# Tuning a minibinder against a bacterial ABC transporter ATP-binding protein

The target is a bacterial ABC transporter ATP-binding protein.

Target sequence: MLTIANLSVRYRRNLALSEVNLAVEPRRIVGIIGPNGAGKSTLIKAVLDLIPAGGKVTLDGRPLRQQLHRVAYVPQRTAVDWDYPATVADVVMMGRCRHIGWLRRPGRPDREAVKSALERVGMTEYANRQIGELSGGQQQRVFLARALAQQADWLFLDEPFVGVDQTTEAVLFAIFRQLRDEGKTLLVVNHDLGEAVDHYDDILLLRNRVIAFGPREDVFTEANLAAAYGGLPGRFVYSGGGR

Starting minibinder: SSKEILEKQFKEFLREAQEYLRENKDSDNAEEYEDLLYAVMFIFEYLMFSKSKEDKLKVAKKLLEYLKKIEEIDPEISDVIEEFADALDDYVNE

Backbone model:
Amino acid sequence: MLTIANLSVRYRRNLALSEVNLAVEPRRIVGIIGPNGAGKSTLIKAVLDLIPAGGKVTLDGRPLRQQLHRVAYVPQRTAVDWDYPATVADVVMMGRCRHIGWLRRPGRPDREAVKSALERVGMTEYANRQIGELSGGQQQRVFLARALAQQADWLFLDEPFVGVDQTTEAVLFAIFRQLRDEGKTLLVVNHDLGEAVDHYDDILLLRNRVIAFGPREDVFTEANLAAAYGGLPGRFVYSGGGR
Amino acid sequence: SSKEILEKQFKEFLREAQEYLRENKDSDNAEEYEDLLYAVMFIFEYLMFSKSKEDKLKVAKKLLEYLKKIEEIDPEISDVIEEFADALDDYVNE
Repeated sequence: MLTIANLSVRYRRNLALSEVNLAVEPRRIVGIIGPNGAGKSTLIKAVLDLIPAGGKVTLDGRPLRQQLHRVAYVPQRTAVDWDYPATVADVVMMGRCRHIGWLRRPGRPDREAVKSALERVGMTEYANRQIGELSGGQQQRVFLARALAQQADWLFLDEPFVGVDQTTEAVLFAIFRQLRDEGKTLLVVNHDLGEAVDHYDDILLLRNRVIAFGPREDVFTEANLAAAYGGLPGRFVYSGGGR
Repeated sequence: SSKEILEKQFKEFLREAQEYLRENKDSDNAEEYEDLLYAVMFIFEYLMFSKSKEDKLKVAKKLLEYLKKIEEIDPEISDVIEEFADALDDYVNE
């Protein structure tokens, strides 16, 4: 169980996150949803101890910062420098650095993990391709493959659907369901309120603080959406029977 | 380049840290030390792929916190950490 207690992040005079309290059960696909500037990416970075933050984050009763081998992080694609001279296989192999040992070369288990990860995301034929030559959807699959090669229990994905088409999105959600069924837990930052929300087991609705957390039906009330967005998104306002 | 220099200093840091682990595998601090090394690697990997200078500066602060904790366990690594920290500062302020 991932437990977040009084997590806070301040940028100069502004609280990017204010007293976030959350408990995430394992074996869930959790959607982190809210408007731009709600602190969604900041939450992931703070939980993973990538930025200064107040509060505590524990995994199974111990500090998460002492268990980072159990987590994989897929950063937002636009936050990544893709003008790096690396092949797809090279990038996916980076997920093995913790298993290889310090300054060792990859062995057979590492090569098998990379091959398996590429197969799972449908990128095997691109293994020798330069990462910068790929489409946005293909780049996302490669970073997901890198996270899979790591074989972590907890996956944190920052806006994995930006710049990908509906076909790629469907493939990604199918992979997420397979990972959950294998015992993994996924936290996915997304700002789409459409049909994609039906793929999550739980929703965290965020506006610099926790507005609501739980099943879609309990989270997507008129009051909660007003608190998060300052008014209902048009899609929810016009749908008399579907949200 | 400052990125290449930083990568070189990171590899030298890892070499020294690995030697400590081999020599101290049975110490009371071995598990804590290894956990700190995983954190340094996790943070460094994120830093090297980051595009934003603001993100690099924040991430570098966390990296230095972990390096200080490693230095507290193994004071003999201080010179290597100092060189790594200097290269880190040059890189993130470029």

All structures and outcomes here are computed predictions, not laboratory measurements.

## 1. Asp35Glu

Each mutant is compared with the parent, the best design so far. In the starting binder, Asp35 of helix 2 rests against the target's Gln66. True or false: Asp35Glu strengthens binding.

Result: False; predicted binding is essentially unchanged. The longer glutamate keeps Gln66 and forms a salt bridge with the target's Arg62, but exposed ion pairs often earn little. Asp35 stays.

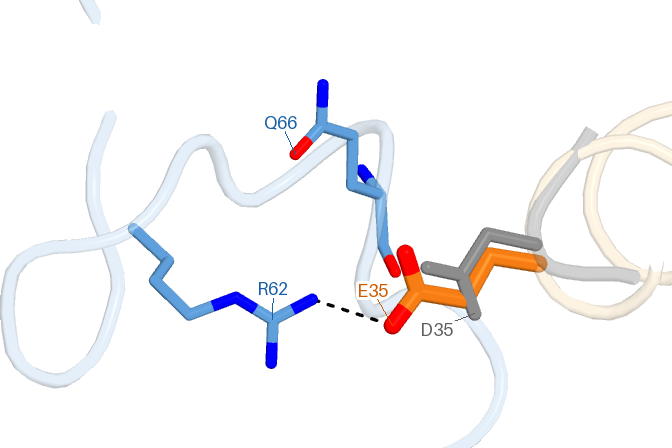
Asp35Glu beside the target's Arg62 and Gln66, with the old side chain gray, the new one orange and target residues blue. Dashes in these pictures mark polar contacts in a single prediction; the text counts only contacts that most of the models share.

## 2. Leu37Val

The binder's Leu37, in helix 2, lies against Trp102 in a target loop. Can Leu37Val out-bind the parent?

Result: Yes, it is predicted to, and it becomes the parent. Valine still touches Trp102, and the binder's Tyr66 picks up the target's Arg65. A smaller side chain may accommodate the tryptophan more comfortably.

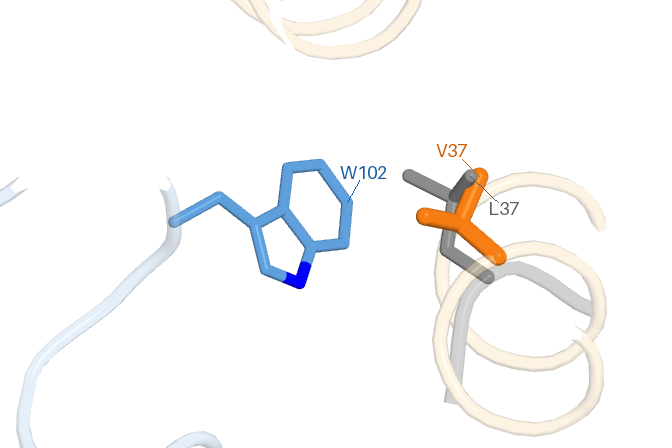
Leu37Val with the target's Trp102.

## 3. Ser50Pro

Ser50, in the binder's loop after helix 2, only grazes the target's Ala79 and Asp81. Does Ser50Pro hold on more tightly?

Result: Seemingly not; its predicted grip loosens drastically, and Ser50 stays. The mutant has no reliable pose, so its contacts are unknown. Proline restricts the backbone and may distort the flanking binder residues, Phe49 and Lys51, whose backbones hydrogen-bond to the target.

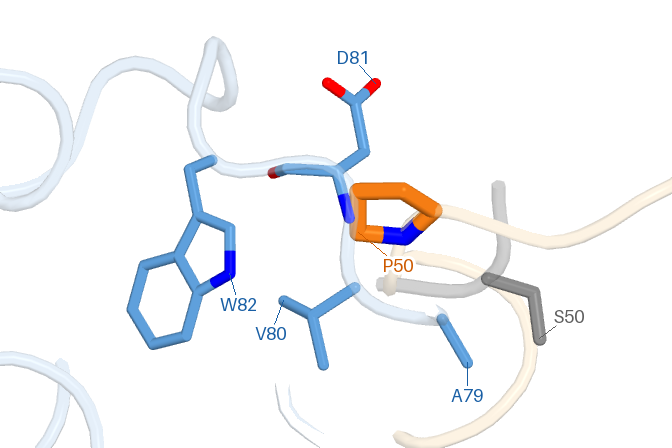
Ser50Pro laid onto the parent's pose, near target residues Ala79 to Trp82.

## 4. Gln18Glu

Gln18, in the binder's helix 1, hydrogen-bonds to the backbone of the target's Trp102. Is the interaction likely to be reinforced by Gln18Glu?

Result: Yes, likely reinforced, and by a wide margin. This is the new parent. Glutamate trades the hydrogen bond for a salt bridge with the target's Arg104, which plausibly anchors the Trp102 loop. The binder's Tyr38 also gains the target's Leu68 and Gln150, while its Tyr66 leaves Arg65.

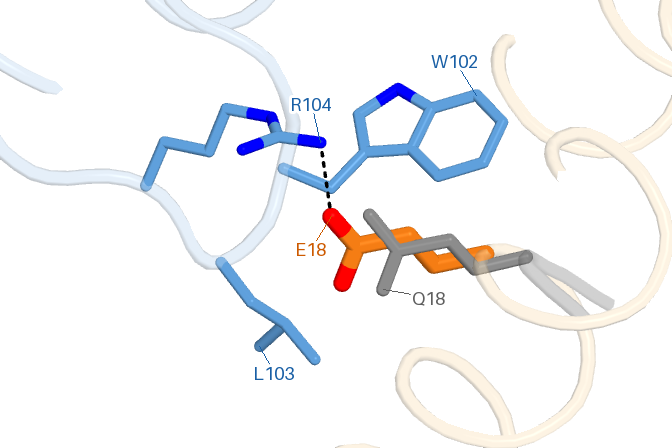
Gln18Glu with the target's Trp102, Leu103 and Arg104.

## 5. Lys58Asn

Lys58, in the binder's helix 3, lies against the target's Tyr11 and Ile51. True or false: Lys58Asn strengthens binding.

Result: True, predicted binding improves, and the mutation carries forward. Asparagine gives up Tyr11 and sits against the target's Ile51 and Pro52. A short, neutral side chain may suit this nonpolar patch better than a flexible, charged one.

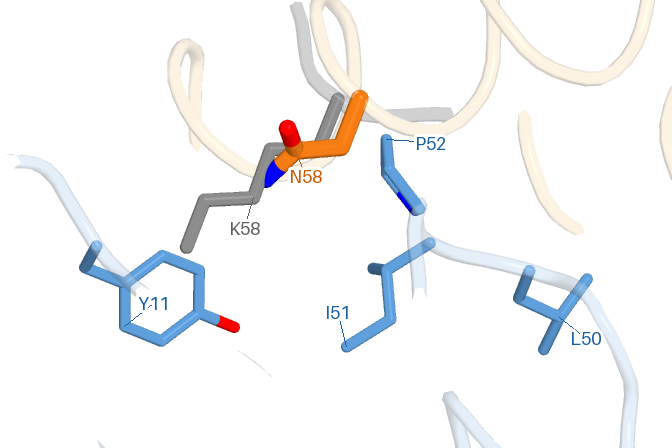
Lys58Asn near the target's Tyr11, Leu50, Ile51 and Pro52.

## 6. Lys51His

The binder's loop residue Lys51 touches the target's Ala79 and Val80 and shares a backbone hydrogen bond with Ala79. Can Lys51His out-bind the parent?

Result: No, it falls short in the prediction, so Lys51 stays. The backbone bond survives, but histidine now leans on the target's Val80 and Asp81. Losing a positive charge near that aspartate could be the cost.

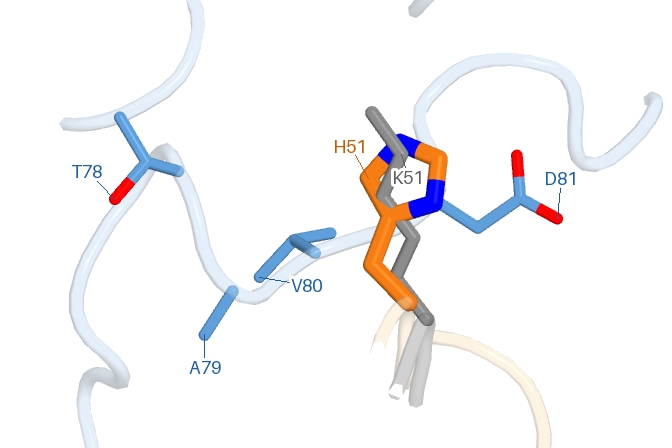
Lys51His alongside target residues Thr78 to Asp81.

## 7. Glu34Met

Glu34, in the binder's helix 2, touches the target's Trp102. Does Glu34Met hold on more tightly?

Result: Seemingly not; its modelled grip stays similar, and Glu34 remains. Methionine finds no lasting contact with the target, which suggests this position adds little.

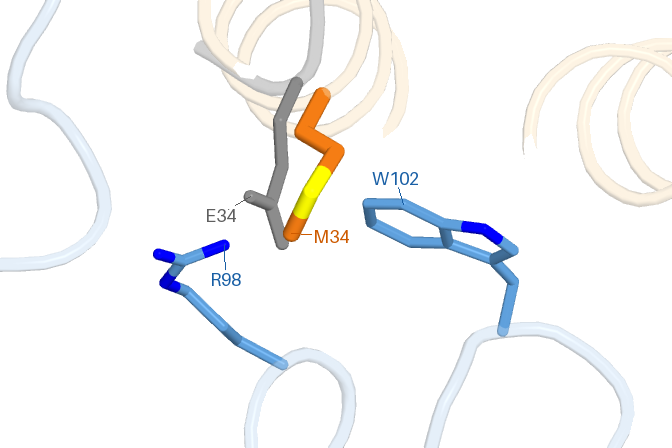
Glu34Met near the target's Arg98 and Trp102.

## 8. Tyr38Phe

The binder's Tyr38, in helix 2, contacts the target's Leu68, His69 and Arg98 and hydrogen-bonds to Gln150. Is the interaction likely to be reinforced by Tyr38Phe?

Result: No, likely left as is, and Tyr38 stays. Phenylalanine loses the hydrogen bond but keeps the other contacts, so the ring probably matters more than the hydroxyl.

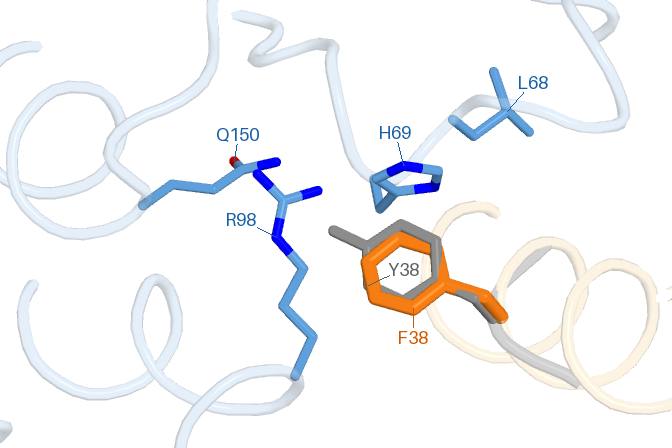
Tyr38Phe among the target's Leu68, His69, Arg98 and Gln150.

## 9. Lys62Tyr

Lys62, in the binder's helix 3, runs along the target loop from Asp49 to Pro52 and forms a salt bridge with Asp49. True or false: Lys62Tyr strengthens binding.

Result: False; predicted binding gets much weaker, and Lys62 stays. Tyrosine still touches the target's Asp49, Ile51 and Pro52, but loses Leu50 and the salt bridge. The binder's Asn58 also slips off Ile51. Charge, slimness or both seem important here.

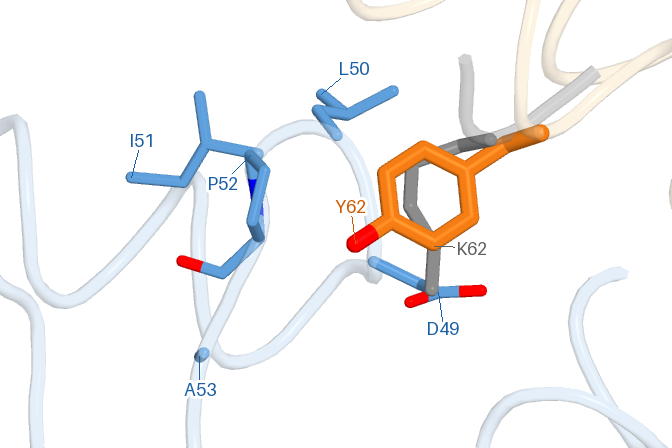
Lys62Tyr against target residues Asp49 to Ala53.

## 10. Tyr46Val

The binder's Tyr46, in helix 2, sits against the target's Leu50 and Tyr73. Can Tyr46Val out-bind the parent?

Result: Yes, the prediction says it can, making it the parent. Valine keeps both partners with less bulk, perhaps letting the helix settle better. The binder's Phe42 exchanges the target's Leu48 for Tyr73, and its Tyr38 exchanges His69 for Trp102.

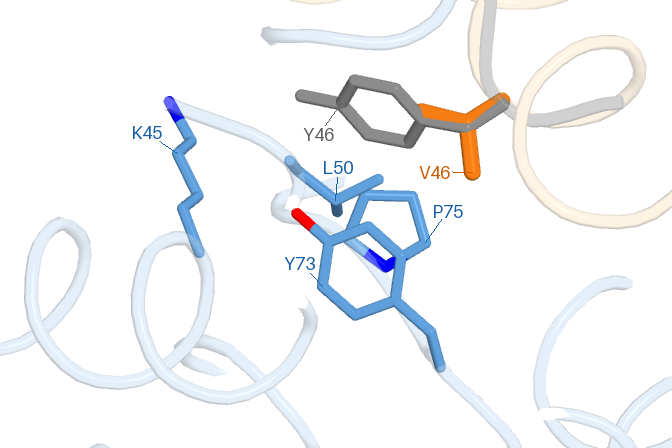
Tyr46Val near the target's Lys45, Leu50, Tyr73 and Pro75.

## 11. Lys62Tyr with Val46 in place

In this parent, the binder's Lys62 touches the target's Asp49, Leu50 and Ile51, still forming a salt bridge with Asp49. Does Lys62Tyr hold on more tightly here?

Result: Seemingly not; its predicted grip loosens sharply, and Lys62 stays. Tyrosine covers the target loop and hydrogen-bonds to Asp49 and the Ile51 backbone. These bonds apparently cannot replace the salt bridge, lost in both backgrounds.

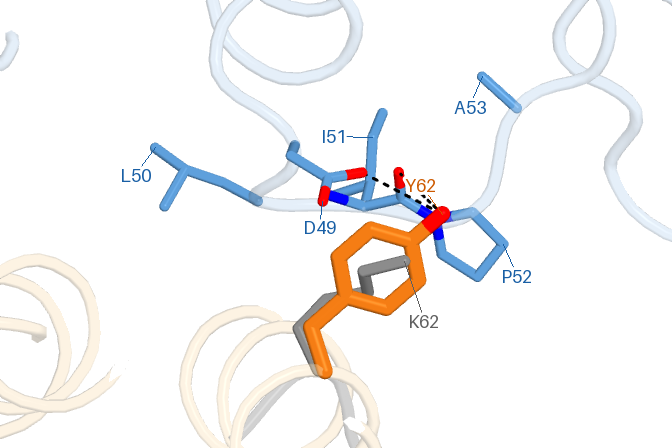
Lys62Tyr with target residues Asp49 to Ala53.

## 12. Met41Gln

Met41, in the binder's helix 2, nestles against the target's Cys97 and Trp102. Is the interaction likely to be reinforced by Met41Gln?

Result: No, likely left as is, so Met41 remains. Glutamine keeps Cys97 and hydrogen-bonds to Trp102, while the binder's Glu45 loses its salt bridge to the target's Arg146. The changes may cancel.

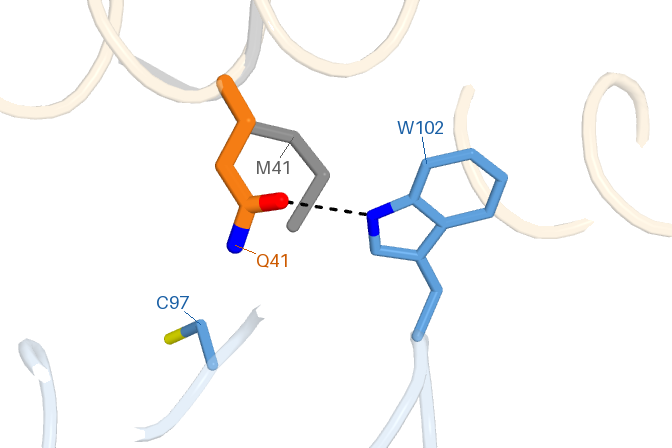
Met41Gln with the target's Cys97 and Trp102.

## 13. Phe42Leu

The binder's Phe42, in helix 2, meets a hydrophobic patch formed by the target's Leu68, Val71 and Tyr73. True or false: Phe42Leu strengthens binding.

Result: False; binding is predicted to weaken, and Phe42 stays. Leucine reaches only Leu68. It is suitably nonpolar but probably too small to span the patch.

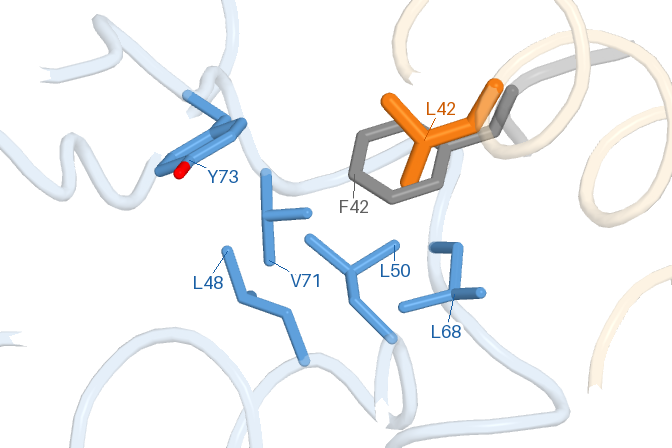
Phe42Leu among the target's Leu48, Leu50, Leu68, Val71 and Tyr73.

## 14. Glu45Asp

Glu45, in the binder's helix 2, lies against the target's Arg146 and forms a salt bridge with it. Can Glu45Asp out-bind the parent?

Result: No, it is predicted to tie, and Glu45 stays. The shorter aspartate still makes the salt bridge, so length seems to matter little.

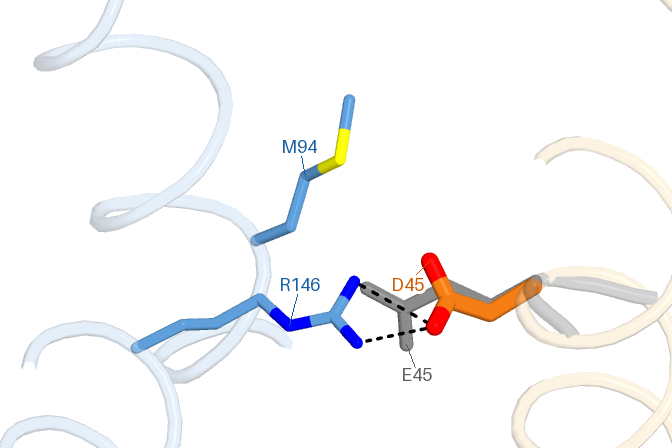
Glu45Asp near the target's Met94 and Arg146.

## 15. Tyr66Gln

The binder's Tyr66, in helix 3, hydrogen-bonds to the target's Asp49 and rests on Arg65. Does Tyr66Gln hold on more tightly?

Result: Seemingly not; its computed grip loosens, and Tyr66 stays. Glutamine hardly reaches either partner, probably because it lacks tyrosine's length and broad ring.

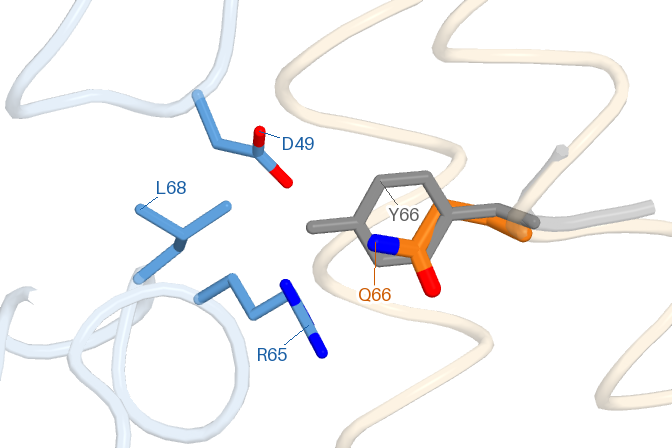
Tyr66Gln near the target's Asp49, Arg65 and Leu68.

## 16. Phe42Asn

The binder's Phe42 still covers the target's Leu68, Val71 and Tyr73. Is the interaction likely to be reinforced by Phe42Asn?

Result: No, likely undermined, and severely, so Phe42 remains. Asparagine merely brushes the target's Leu50, and contacts from the binder's helix 1 to the target's Asp81 and Leu103 also disappear. Being both small and polar likely explains why it fares worse than leucine.

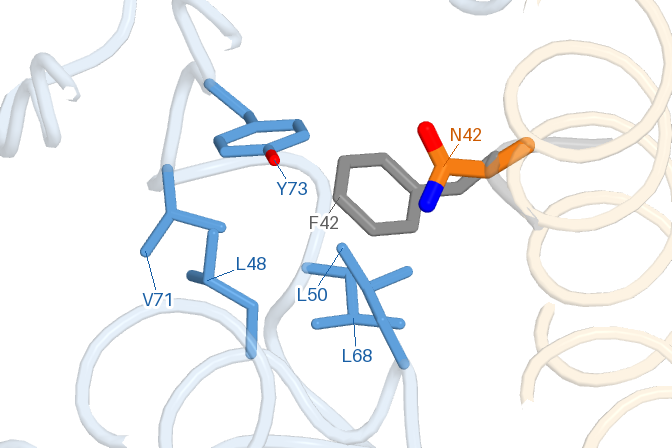
Phe42Asn among the target's Leu48, Leu50, Leu68, Val71 and Tyr73.

## 17. Met48Phe

Met48, in the binder's helix 2, makes only glancing contact with the target's Tyr84. True or false: Met48Phe strengthens binding.

Result: False; modelled binding is essentially unchanged, and Met48 stays. Phenylalanine does settle against Tyr84, and the contacts do not explain why this brings no gain.

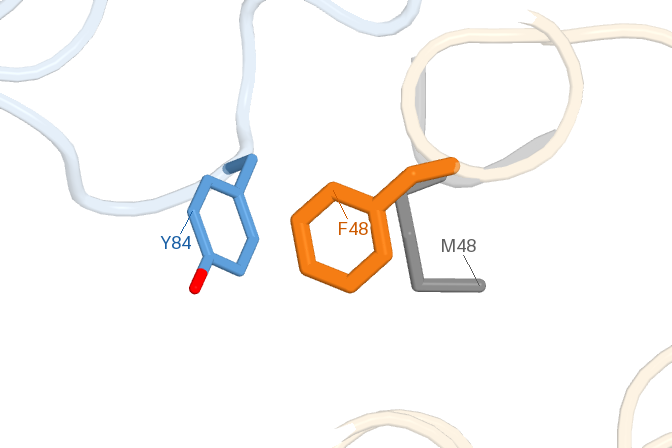
Met48Phe with the target's Tyr84.

## 18. Glu45Phe

The binder's Glu45 still pairs with the target's Arg146. Can Glu45Phe out-bind the parent?

Result: No, the prediction is a tie, and Glu45 remains. Phenylalanine abandons the arginine for the target's Met94 and Cys97. Nonpolar contact may compensate, or the salt bridge may have been worth little.

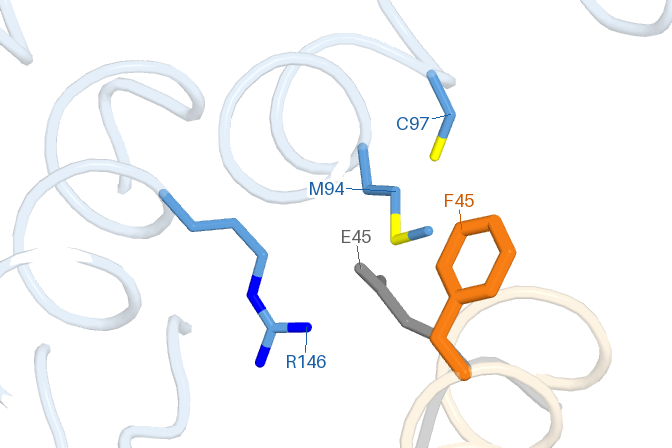
Glu45Phe with the target's Met94, Cys97 and Arg146.

## The best design

The best design is Gln18Glu + Leu37Val + Tyr46Val + Lys58Asn. It is predicted to bind far better than the starting design, with a confidently modelled interface.

Final sequence: SSKEILEKQFKEFLREAEEYLRENKDSDNAEEYEDLVYAVMFIFEVLMFSKSKEDKLNVAKKLLEYLKKIEEIDPEISDVIEEFADALDDYVNE

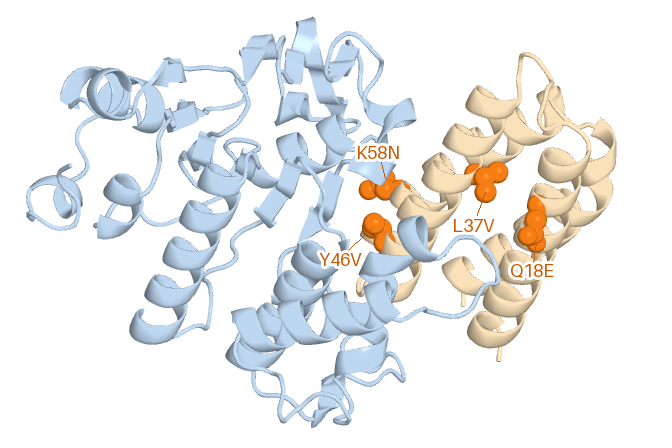
The final complex, with the target pale blue, the binder pale orange and the changed side chains as orange spheres.

## What this target wants

Along the binder's helix 2, the predictions favor a large aromatic at 42 for the target's Leu68, Val71 and Tyr73, an aromatic at 38, and compact valines at 37 and 46, facing Trp102 and Leu50/Tyr73 respectively. The binder's Phe49, never varied, also contacts a broad, mostly nonpolar patch that includes the target's Val80, Met94 and Phe143.

Around that core, they favor glutamate at binder position 18 for the target's Arg104, lysine at 62 and tyrosine at 66 for its Asp49, and a short, neutral residue at 58 beside its Ile51. Binder positions 34, 35, 41, 45 and 48 tolerate the substitutions tried without gaining from them.

The predictions argue against a smaller or polar side chain at binder position 42, proline at 50, histidine at 51, tyrosine at 62 and glutamine at 66. Extra contacts alone do not guarantee better predicted binding.